Scientist: The target is an acyl-ACP thioesterase from an Alphaproteobacteria bacterium: METLIRPHAVKIFECDRKKRLRLRCLFNLFQDAADEHADALGVGYDFCLSRGIGWVGANYHLKINRLPRWRESFSLSTWASGKTAVSGIREFKAETPDGEVLFCASSQWALIDLVKGRPVSVAKNLTDYVLRAERAIDTAFPALPLPERVDAATEFPVRCDDIDINDHVNNAVYPLWALEGLPRGYADDRDVAEMEIAFKRPARIDDKIAVFTQIDGPTTLHRIAAPDKSTDFARVRIRWKAGG

The starting design is a 94-residue minibinder: MSLNEKIRAIKAKYNKKFAKLYAEEAPAAAVFDRLMARLSKLEEAAGGPVSENMPEVKEIAAGLAEFDKKEQKFIKRYFALQKRMENEIEEVQK

Modelled complex:
């Protein structure tokens, strides 16, 4: 199965206060679709666990034309577009029944030995899975800059509910944390047009989180780190557009 | 060249280096597999665990310890290579 396609109707608990799919749920949908498709390709969670290895997200690049509203139906497509010695590339595309593209993303993933915490070869471990070369976003996943100026900052602990089945903070949480670094009301009249994420070290239950944010017109840079900046957990760049 | 094209060229160069690094480890992985197969045969023949004092078991244990040393060196080389790639990418983005 080259492409997995899943229908979805936006549920009430998935909505933000604007009655649109919240970003955390958008990334959860990506993770769930990716897991199902990887399983269908024979390289899913159970296959990896049986070999003592696991997938770790390294990057996302997300483009949003618009977020679907409460009760709106759409199809989410996902496929693997590449593999190298060190990474797998996965694409996502969300479309209405009429063919309107709601949002799309490209993502980069690493494969690790779960016991030793060391990287393993993606190409050598995934010799038989099907690729579709089309890119949802033509990105090479550039390095994300650190803020050179801190225009806003906040601190908070990791919450118990942030921890997922991998015993680390779920990757879908980091976009939410980036938004916590903004001044109150910043997003009231703005929508996310693009979001780029680089995951660094996974945060754990005992970590304290600080978000350091630089605001440059329609662009915000977010450093998600320990408060003393000893450890980076993620870097996020957001391009904003006027809200609808 | 666009920035994406420059980054892809750097990643392609390092992909070859990473592939070579993994290929260099492959003989050690094969030795590891043979040592584990030998141990499994000893355990099957004994109908259970074997004494660590057996000369062949001691030889297997020494081989596994040597594999672990090679594994630690691989990890250091991997992350050094990754850091060099990241530095080159950052440089072309300046």
């Amino acid at each position: 199965m080259e492409t997995l396609i899943r229908p979805h109707a936006v549920k009430i608990f998935e909505c933000d206060r604007k009655k649109r799919l919240r970003l955390r749920c958008l990334f959860n949908l990506f993770q769930d679709a990716a897991d199902e498709h990887a399983d269908a390709l024979g390289v899913g969670y159970d296959f990896c666990l049986s070999r003592g290895i696991g997938w770790v997200g390294a990057n996302y690049h997300l483009k949003i034309n618009r977020l679907p509203r409460w009760r709106e139906s759409f199809s989410l497509s996902t496929w693997a577009s590449g593999k190298t010695a060190v990474s797998g590339i996965r694409e996502f595309k969300a479309e209405t029944p009429d063919g309107e593209v709601l949002f799309c993303a490209s993502s980069q993933w690493a494969l690790i030995d779960l016991v030793k915490g060391r990287p393993v070869s993606v190409a050598k471990n995934l010799t038989d899975y099907v690729l579709r070369a089309e890119r949802a976003i033509d990105t090479a996943f550039p390095a994300l800059p650190l803020p050179e100026r801190v225009d806003a900052a906040t601190e908070f602990p990791v919450r118990c509910d942030d921890i997922d089945i991998n015993d680390h903070v779920n990757n879908a949480v980091y976009p939410l944390w980036a938004l916590e670094g903004l001044p109150r009301g910043y997003a009231d009249d703005r929508d996310v047009a693009e979001m780029e994420i680089a995951f660094k070290r996974p945060a754990r239950i005992d970590d304290k989180i600080a978000v350091f944010t630089q605001i440059d017109g329609p662009t915000t840079l977010h450093r998600i780190a320990a408060p003393d900046k000893s450890t980076d957990f993620a870097r996020v760049r957001i391009r904003w557009k006027a809200g609808g | 060249m666009s920035l994406n094209e420059k980054i892809r060229a750097i990643k392609a160069k390092y992909n070859k280096k990473f592939a070579k690094l993994y290929a260099e480890e492959a003989p050690a992985a094969a030795v590891f597999d043979r040592l584990m197969a030998r141990l499994s045969k000893l355990e099957e023949a004994a109908g259970g665990p074997v004494s660590e004092n057996m000369p062949e078991v001691k030889e297997i244990a020494a081989g596994l310890a040597e594999f672990d040393k090679k594994e630690q060196k691989f990890i250091k080389r991997y992350f050094a290579l990754q850091k060099r790639m990241e530095n080159e990418i950052e440089e072309v983005q300046k």

How does it sit?

Colleague: Two helices lie against target loops and a short strand. Binder Asn4, Ile7, Arg8 and Lys11 meet the target's Asp138–Pro142 loop. Binder Phe18, Tyr22, Tyr78 and Phe79 cover target Val86 and Pro119–Ser121, while several residues surround target Arg118. All structures and binding changes here are computed, not measured, reflecting how a model rates each variant's interface.

Scientist: The first round pairs p.Glu25Lys with p.Glu90Asp. Glu25 forms a salt bridge with target Arg118, and Glu90 grazes target Ala143. With only these differences, would binding stay the same?

Colleague: No, it is predicted to decrease. The binder sits differently, Lys25 rests against target Ala85, and Asp90 has no stable contact. Reversing a charge beside the arginine probably hurts, though neither mutation is tested alone.

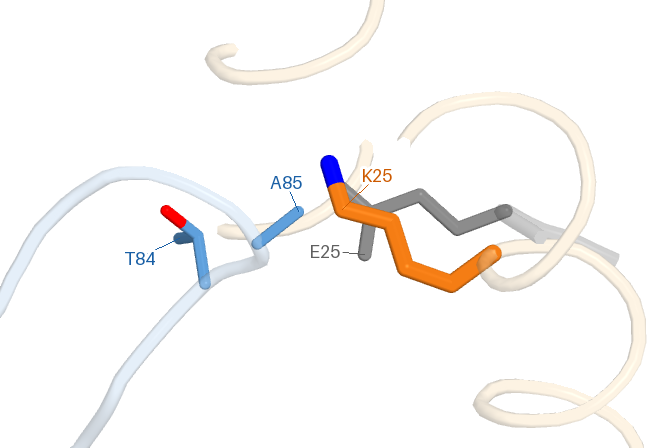
Close-up of p.Glu25Lys near target Thr84 and Ala85, with the old binder laid onto the new pose, the old side chain gray, the new orange and target residues blue. Dashes in these pictures mark polar contacts in a single prediction; some don't hold up in repeat predictions, and the text doesn't count them.

Scientist: Tyr22 lies against target Val120 and Ser121 and hydrogen-bonds to the Pro119–Ser121 backbone. Would ordering p.Tyr22Phe give me a better binder?

Colleague: Yes, a better one by prediction, and it becomes the parent sequence. Phe22 gives up the hydrogen bonds but nestles against target Ala85, Pro119, Val120 and Ser121. This largely nonpolar patch seems to suit a plain ring, which has no hydroxyl to strip of water.

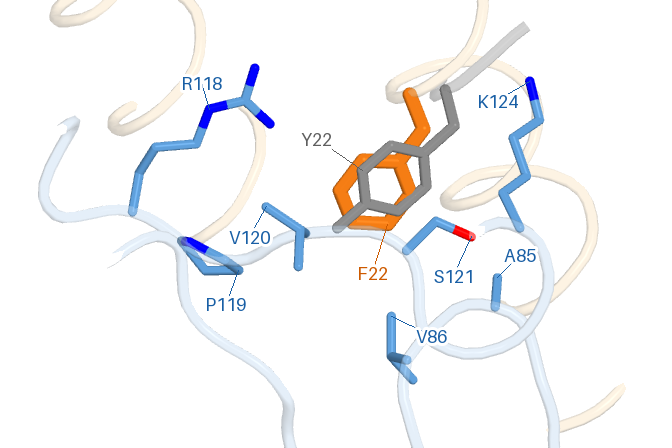
Close-up of p.Tyr22Phe with target Ala85 and Pro119–Ser121.

Scientist: Phe22 occupies that patch, and Tyr78 touches target Val86 and Pro119. Is the p.Phe22Trp, p.Tyr78Trp variant predicted to bind more strongly?

Colleague: No, it appears to bind more weakly. Trp22 reaches target Val86 and hydrogen-bonds to the Pro119 backbone, while Trp78 keeps the same partners. Two larger rings may crowd the patch, but either could be responsible.

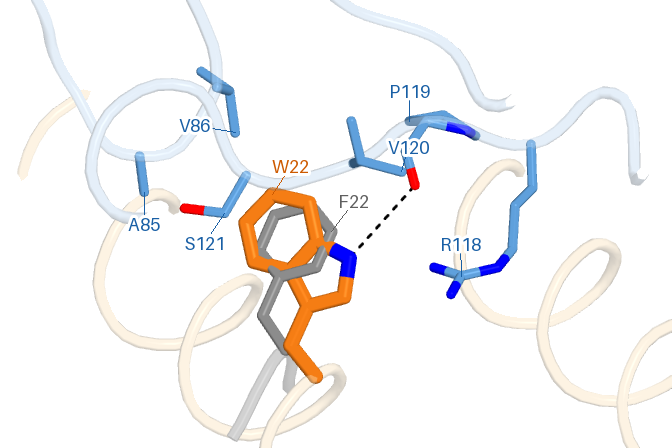
Close-up of p.Phe22Trp with target Ala85, Val86 and Pro119–Ser121.

Scientist: Neither Ala29 nor Asn87 has a lasting target contact. Categorise p.Ala29Asp with p.Asn87Asp: enhancing, reducing or neutral for affinity?

Colleague: Affinity-enhancing in the model, so both join the parent sequence. Asp29 forms salt bridges with target Lys116 and Arg118, while Asp87 stays clear of the target. Complementing those positive charges is a plausible explanation, though the mutations are never separated.

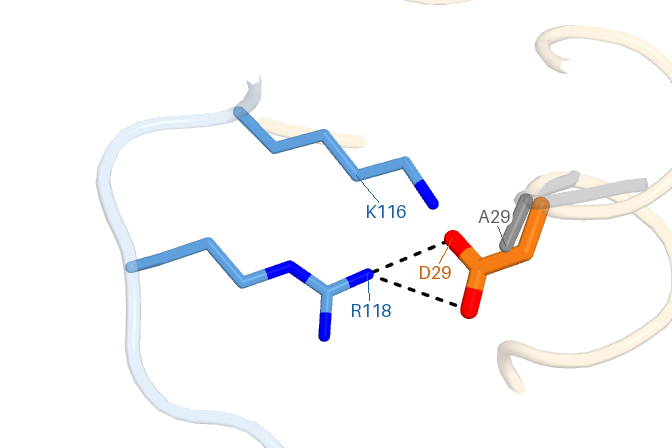
Close-up of p.Ala29Asp with target Lys116 and Arg118.

Scientist: Back to Tyr78, against target Val86 and Pro119. What does p.Tyr78Phe do to the interaction?

Colleague: Nothing notable is predicted, and the parent sequence stays. Phe78 touches the same residues, suggesting the hydroxyl contributes little.

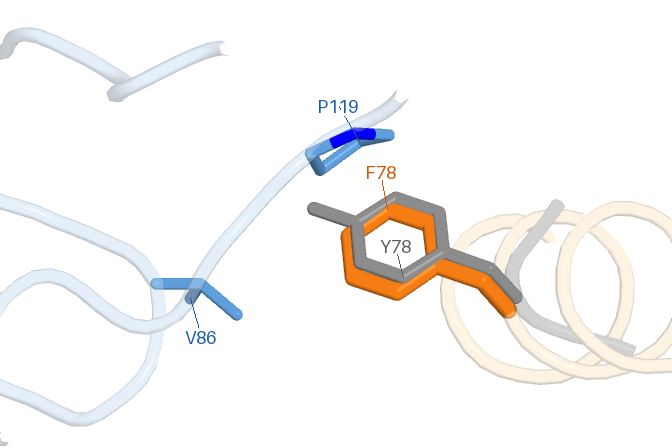
Close-up of p.Tyr78Phe with target Val86 and Pro119.

Scientist: Phe18 leans on target Val86, and Ile75 on target Arg118. With just p.Phe18Tyr and p.Ile75Glu, would binding be unchanged?

Colleague: No, it is expected to fall. Both keep their partners, and Glu75 gains no salt bridge. Burying polar groups at these nonpolar contacts may be costly, but the share of each is unknown.

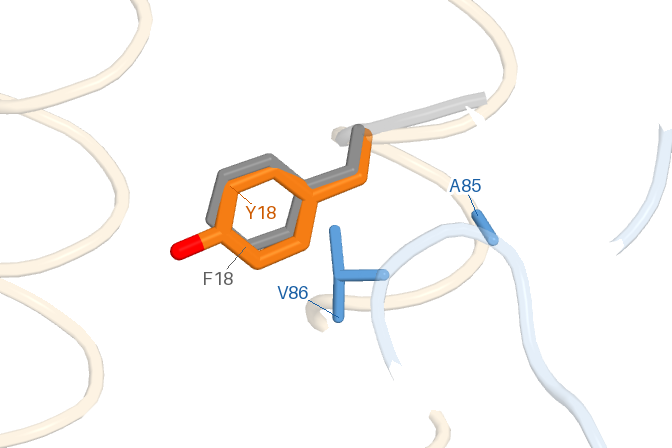
Close-up of p.Phe18Tyr with target Ala85 and Val86.

Scientist: Ile89 only brushes target Ala143. Would p.Ile89Tyr get me a better binder?

Colleague: No, the prediction is a worse one. Tyr89 holds no contact with the target, while binder Lys11 gains a hydrogen bond to target Gln108. The contacts don't explain the decline.

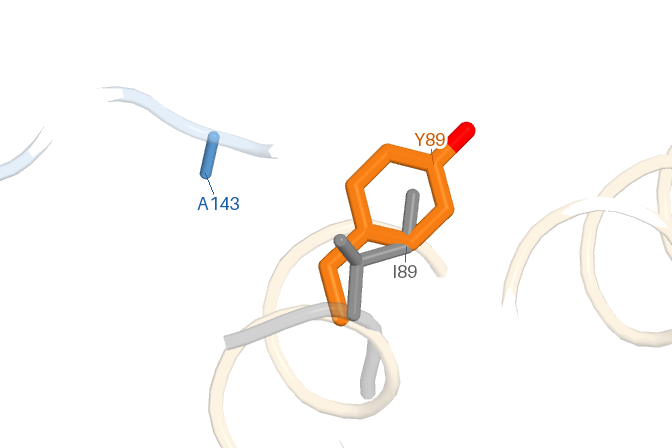
Close-up of p.Ile89Tyr with target Ala143.

Scientist: Glu71 lies against target Arg118 and makes a salt bridge with it. Is p.Glu71Lys predicted to bind more strongly?

Colleague: No, it appears comparable and isn't kept. Lys71 still touches Arg118 and hydrogen-bonds to the target's Lys116 backbone. Binder Asp33 takes over Asp29's salt bridge to Lys116, while binder Tyr78 and Phe79 lose some packing. Gains and losses may cancel.

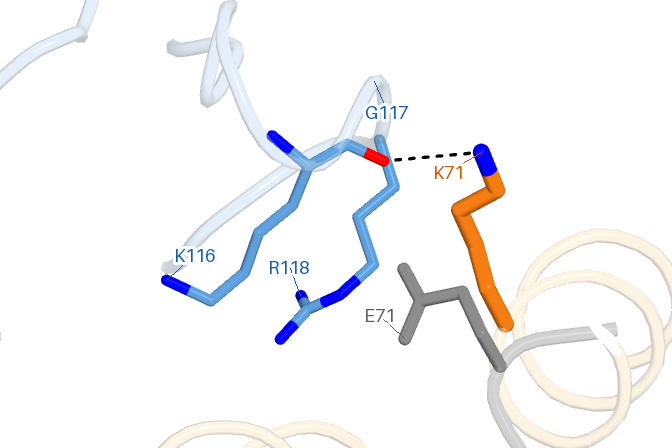
Close-up of p.Glu71Lys with target Lys116, Gly117 and Arg118.

Scientist: Starting again from Glu71 and its salt bridge, how would you categorise p.Glu71Asn?

Colleague: As affinity-enhancing, by prediction, and it enters the parent sequence. Asn71 hydrogen-bonds to both target Arg118 and the Lys116 backbone, and Asp33 again replaces Asp29 in the Lys116 salt bridge. A short amide can donate and accept hydrogen bonds, which may fit here better than either long, charged side chain.

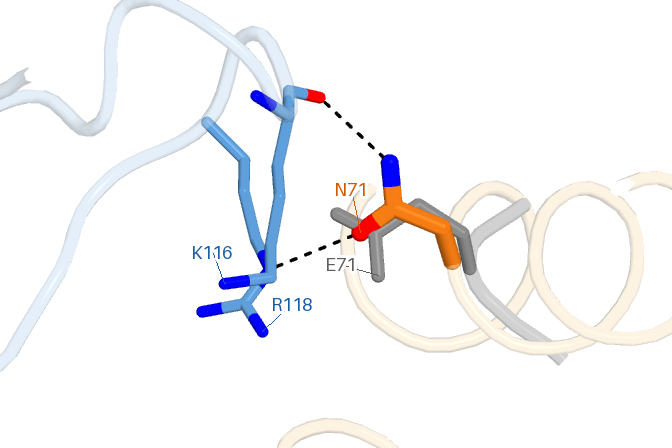
Close-up of p.Glu71Asn with target Lys116 and Arg118.

Scientist: Tyr78 still meets target Val86 and Pro119, and Gln82 has no regular partner on the target. What do p.Tyr78Phe and p.Gln82Met do together?

Colleague: The modelled interaction holds, and neither is adopted. Phe78 preserves the packing, and Met82 doesn't engage the target, so the interface probably changes little.

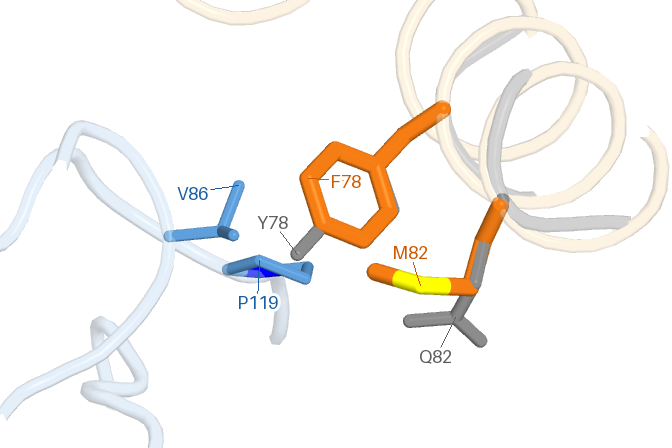
Close-up of p.Tyr78Phe and p.Gln82Met with target Val86 and Pro119.

Scientist: Ala61 makes no sustained target contact. If p.Ala61Asp were the only difference, would binding remain the same?

Colleague: No, predicted binding decreases. Asp61 makes none either, so contacts offer no explanation. Aspartate suits helices less well than alanine and might unsettle the second helix.

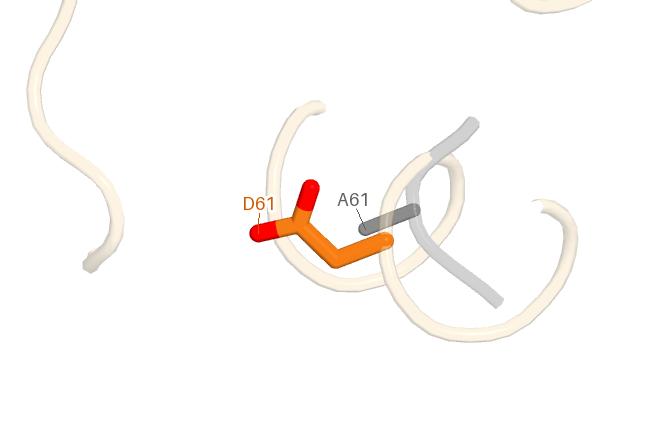
Close-up of p.Ala61Asp, with no target residue near enough to draw.

Scientist: Asn15 hydrogen-bonds to the target's Ala85 backbone. Would ordering p.Asn15Asp give me a better binder?

Colleague: No, an equivalent one in the model, so Asn15 stays. Asp15 retains that bond, adds one to target Thr84, and touches both residues. The cost of partly burying a charge may offset these additions.

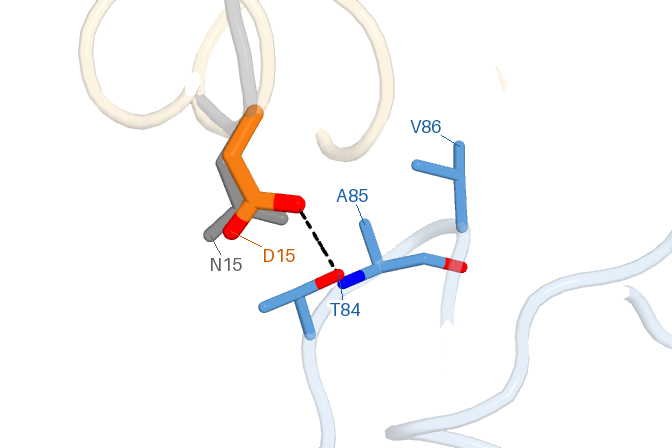
Close-up of p.Asn15Asp with target Thr84, Ala85 and Val86.

Scientist: With Asn15 at target Ala85 and Tyr78 at target Val86 and Pro119, is combining p.Asn15Asp and p.Tyr78Phe predicted to strengthen binding?

Colleague: No, it looks comparable, leaving the parent sequence unchanged. Asp15 bonds to Ala85 but not Thr84, and Phe78 packs as before. Two individually neutral mutations apparently offer nothing extra together.

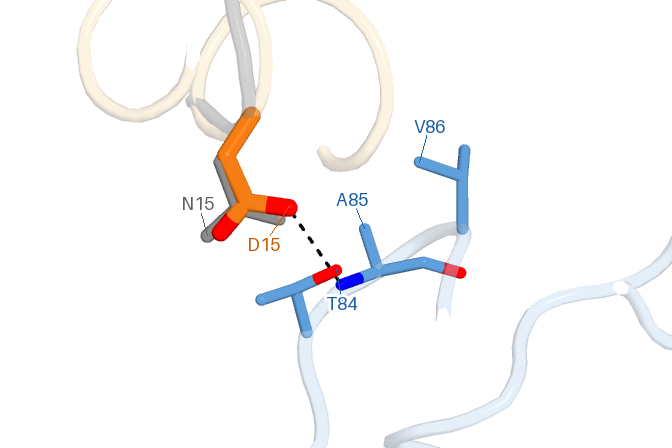
Close-up of p.Asn15Asp with target Thr84, Ala85 and Val86.

Scientist: Ile7 sits against target Ala140 and Pro142, and Phe32 against target Val115 and Lys116. Categorise p.Ile7Ser with p.Phe32Asn.

Colleague: Affinity-reducing, according to the prediction. Ser7 and Asn32 merely skim target Ala140 and Lys116 respectively, and binder Asn4 loses its hydrogen bond to the Ala140 backbone. Lost hydrophobic packing is the likely cause, at one site or both.

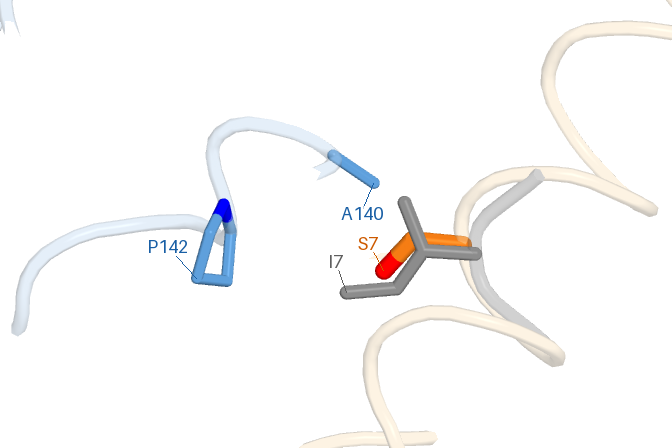
Close-up of p.Ile7Ser with target Ala140 and Pro142.

Scientist: Leu64 has no persistent target contact. What does p.Leu64Met do to the interaction?

Colleague: Nothing notable in the model, and it isn't retained. Met64 also stays off the target, and its similar size and hydrophobicity probably disturb little.

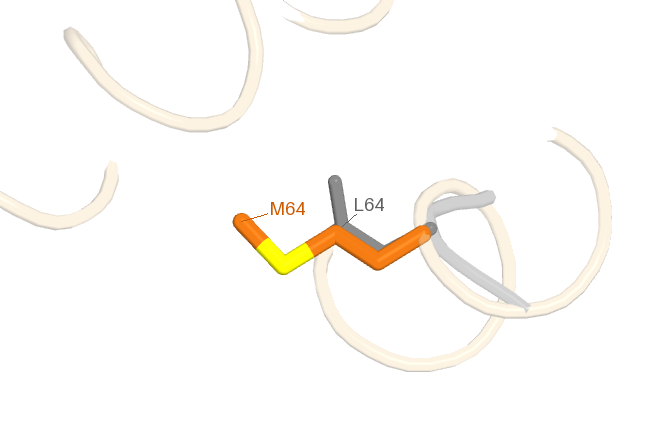
Close-up of p.Leu64Met, with no target residue near enough to draw.

Scientist: Which design is best overall?

Colleague: The one carrying p.Tyr22Phe, p.Ala29Asp, p.Glu71Asn and p.Asn87Asp, predicted to bind far better than the start, with a confidently modelled interface: MSLNEKIRAIKAKYNKKFAKLFAEEAPADAVFDRLMARLSKLEEAAGGPVSENMPEVKEIAAGLAEFDKKNQKFIKRYFALQKRMEDEIEEVQK

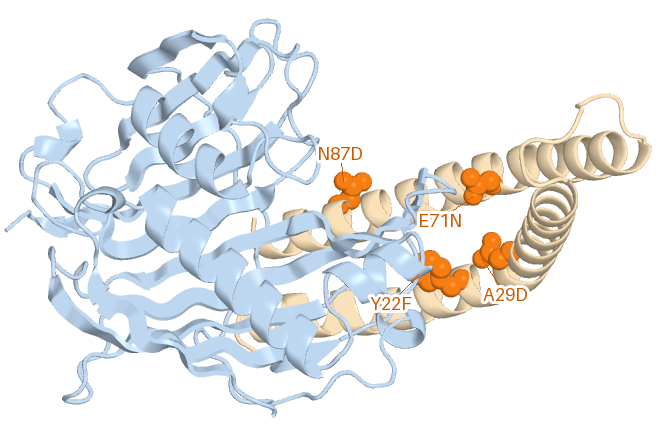
The whole final complex, with the target pale blue, the binder pale orange and side chains differing from the start as orange spheres.

Scientist: What does this target want from a binder?

Colleague: The predictions favor aromatic cover over target Ala85, Val86 and Pro119–Ser121: phenylalanine at binder positions 18 and 22, and tyrosine or phenylalanine at 78. Around target Lys116 and Arg118, they favor acids at binder 25, 29 and 33, with a neutral amide at 71. Hydrophobic residues at 7, 32 and 75 look worth keeping, as do the hydrogen bonds from binder Asn4, Arg8 and Lys11 to the target's Asp138–Ala140 backbone.

They disfavor tyrosine at 89 and aspartate at 61, despite neither engaging the target. On evidence from paired mutations only, they also argue against lysine at 25, tryptophans at 22 and 78 together, and polar replacements at the hydrophobic contacts.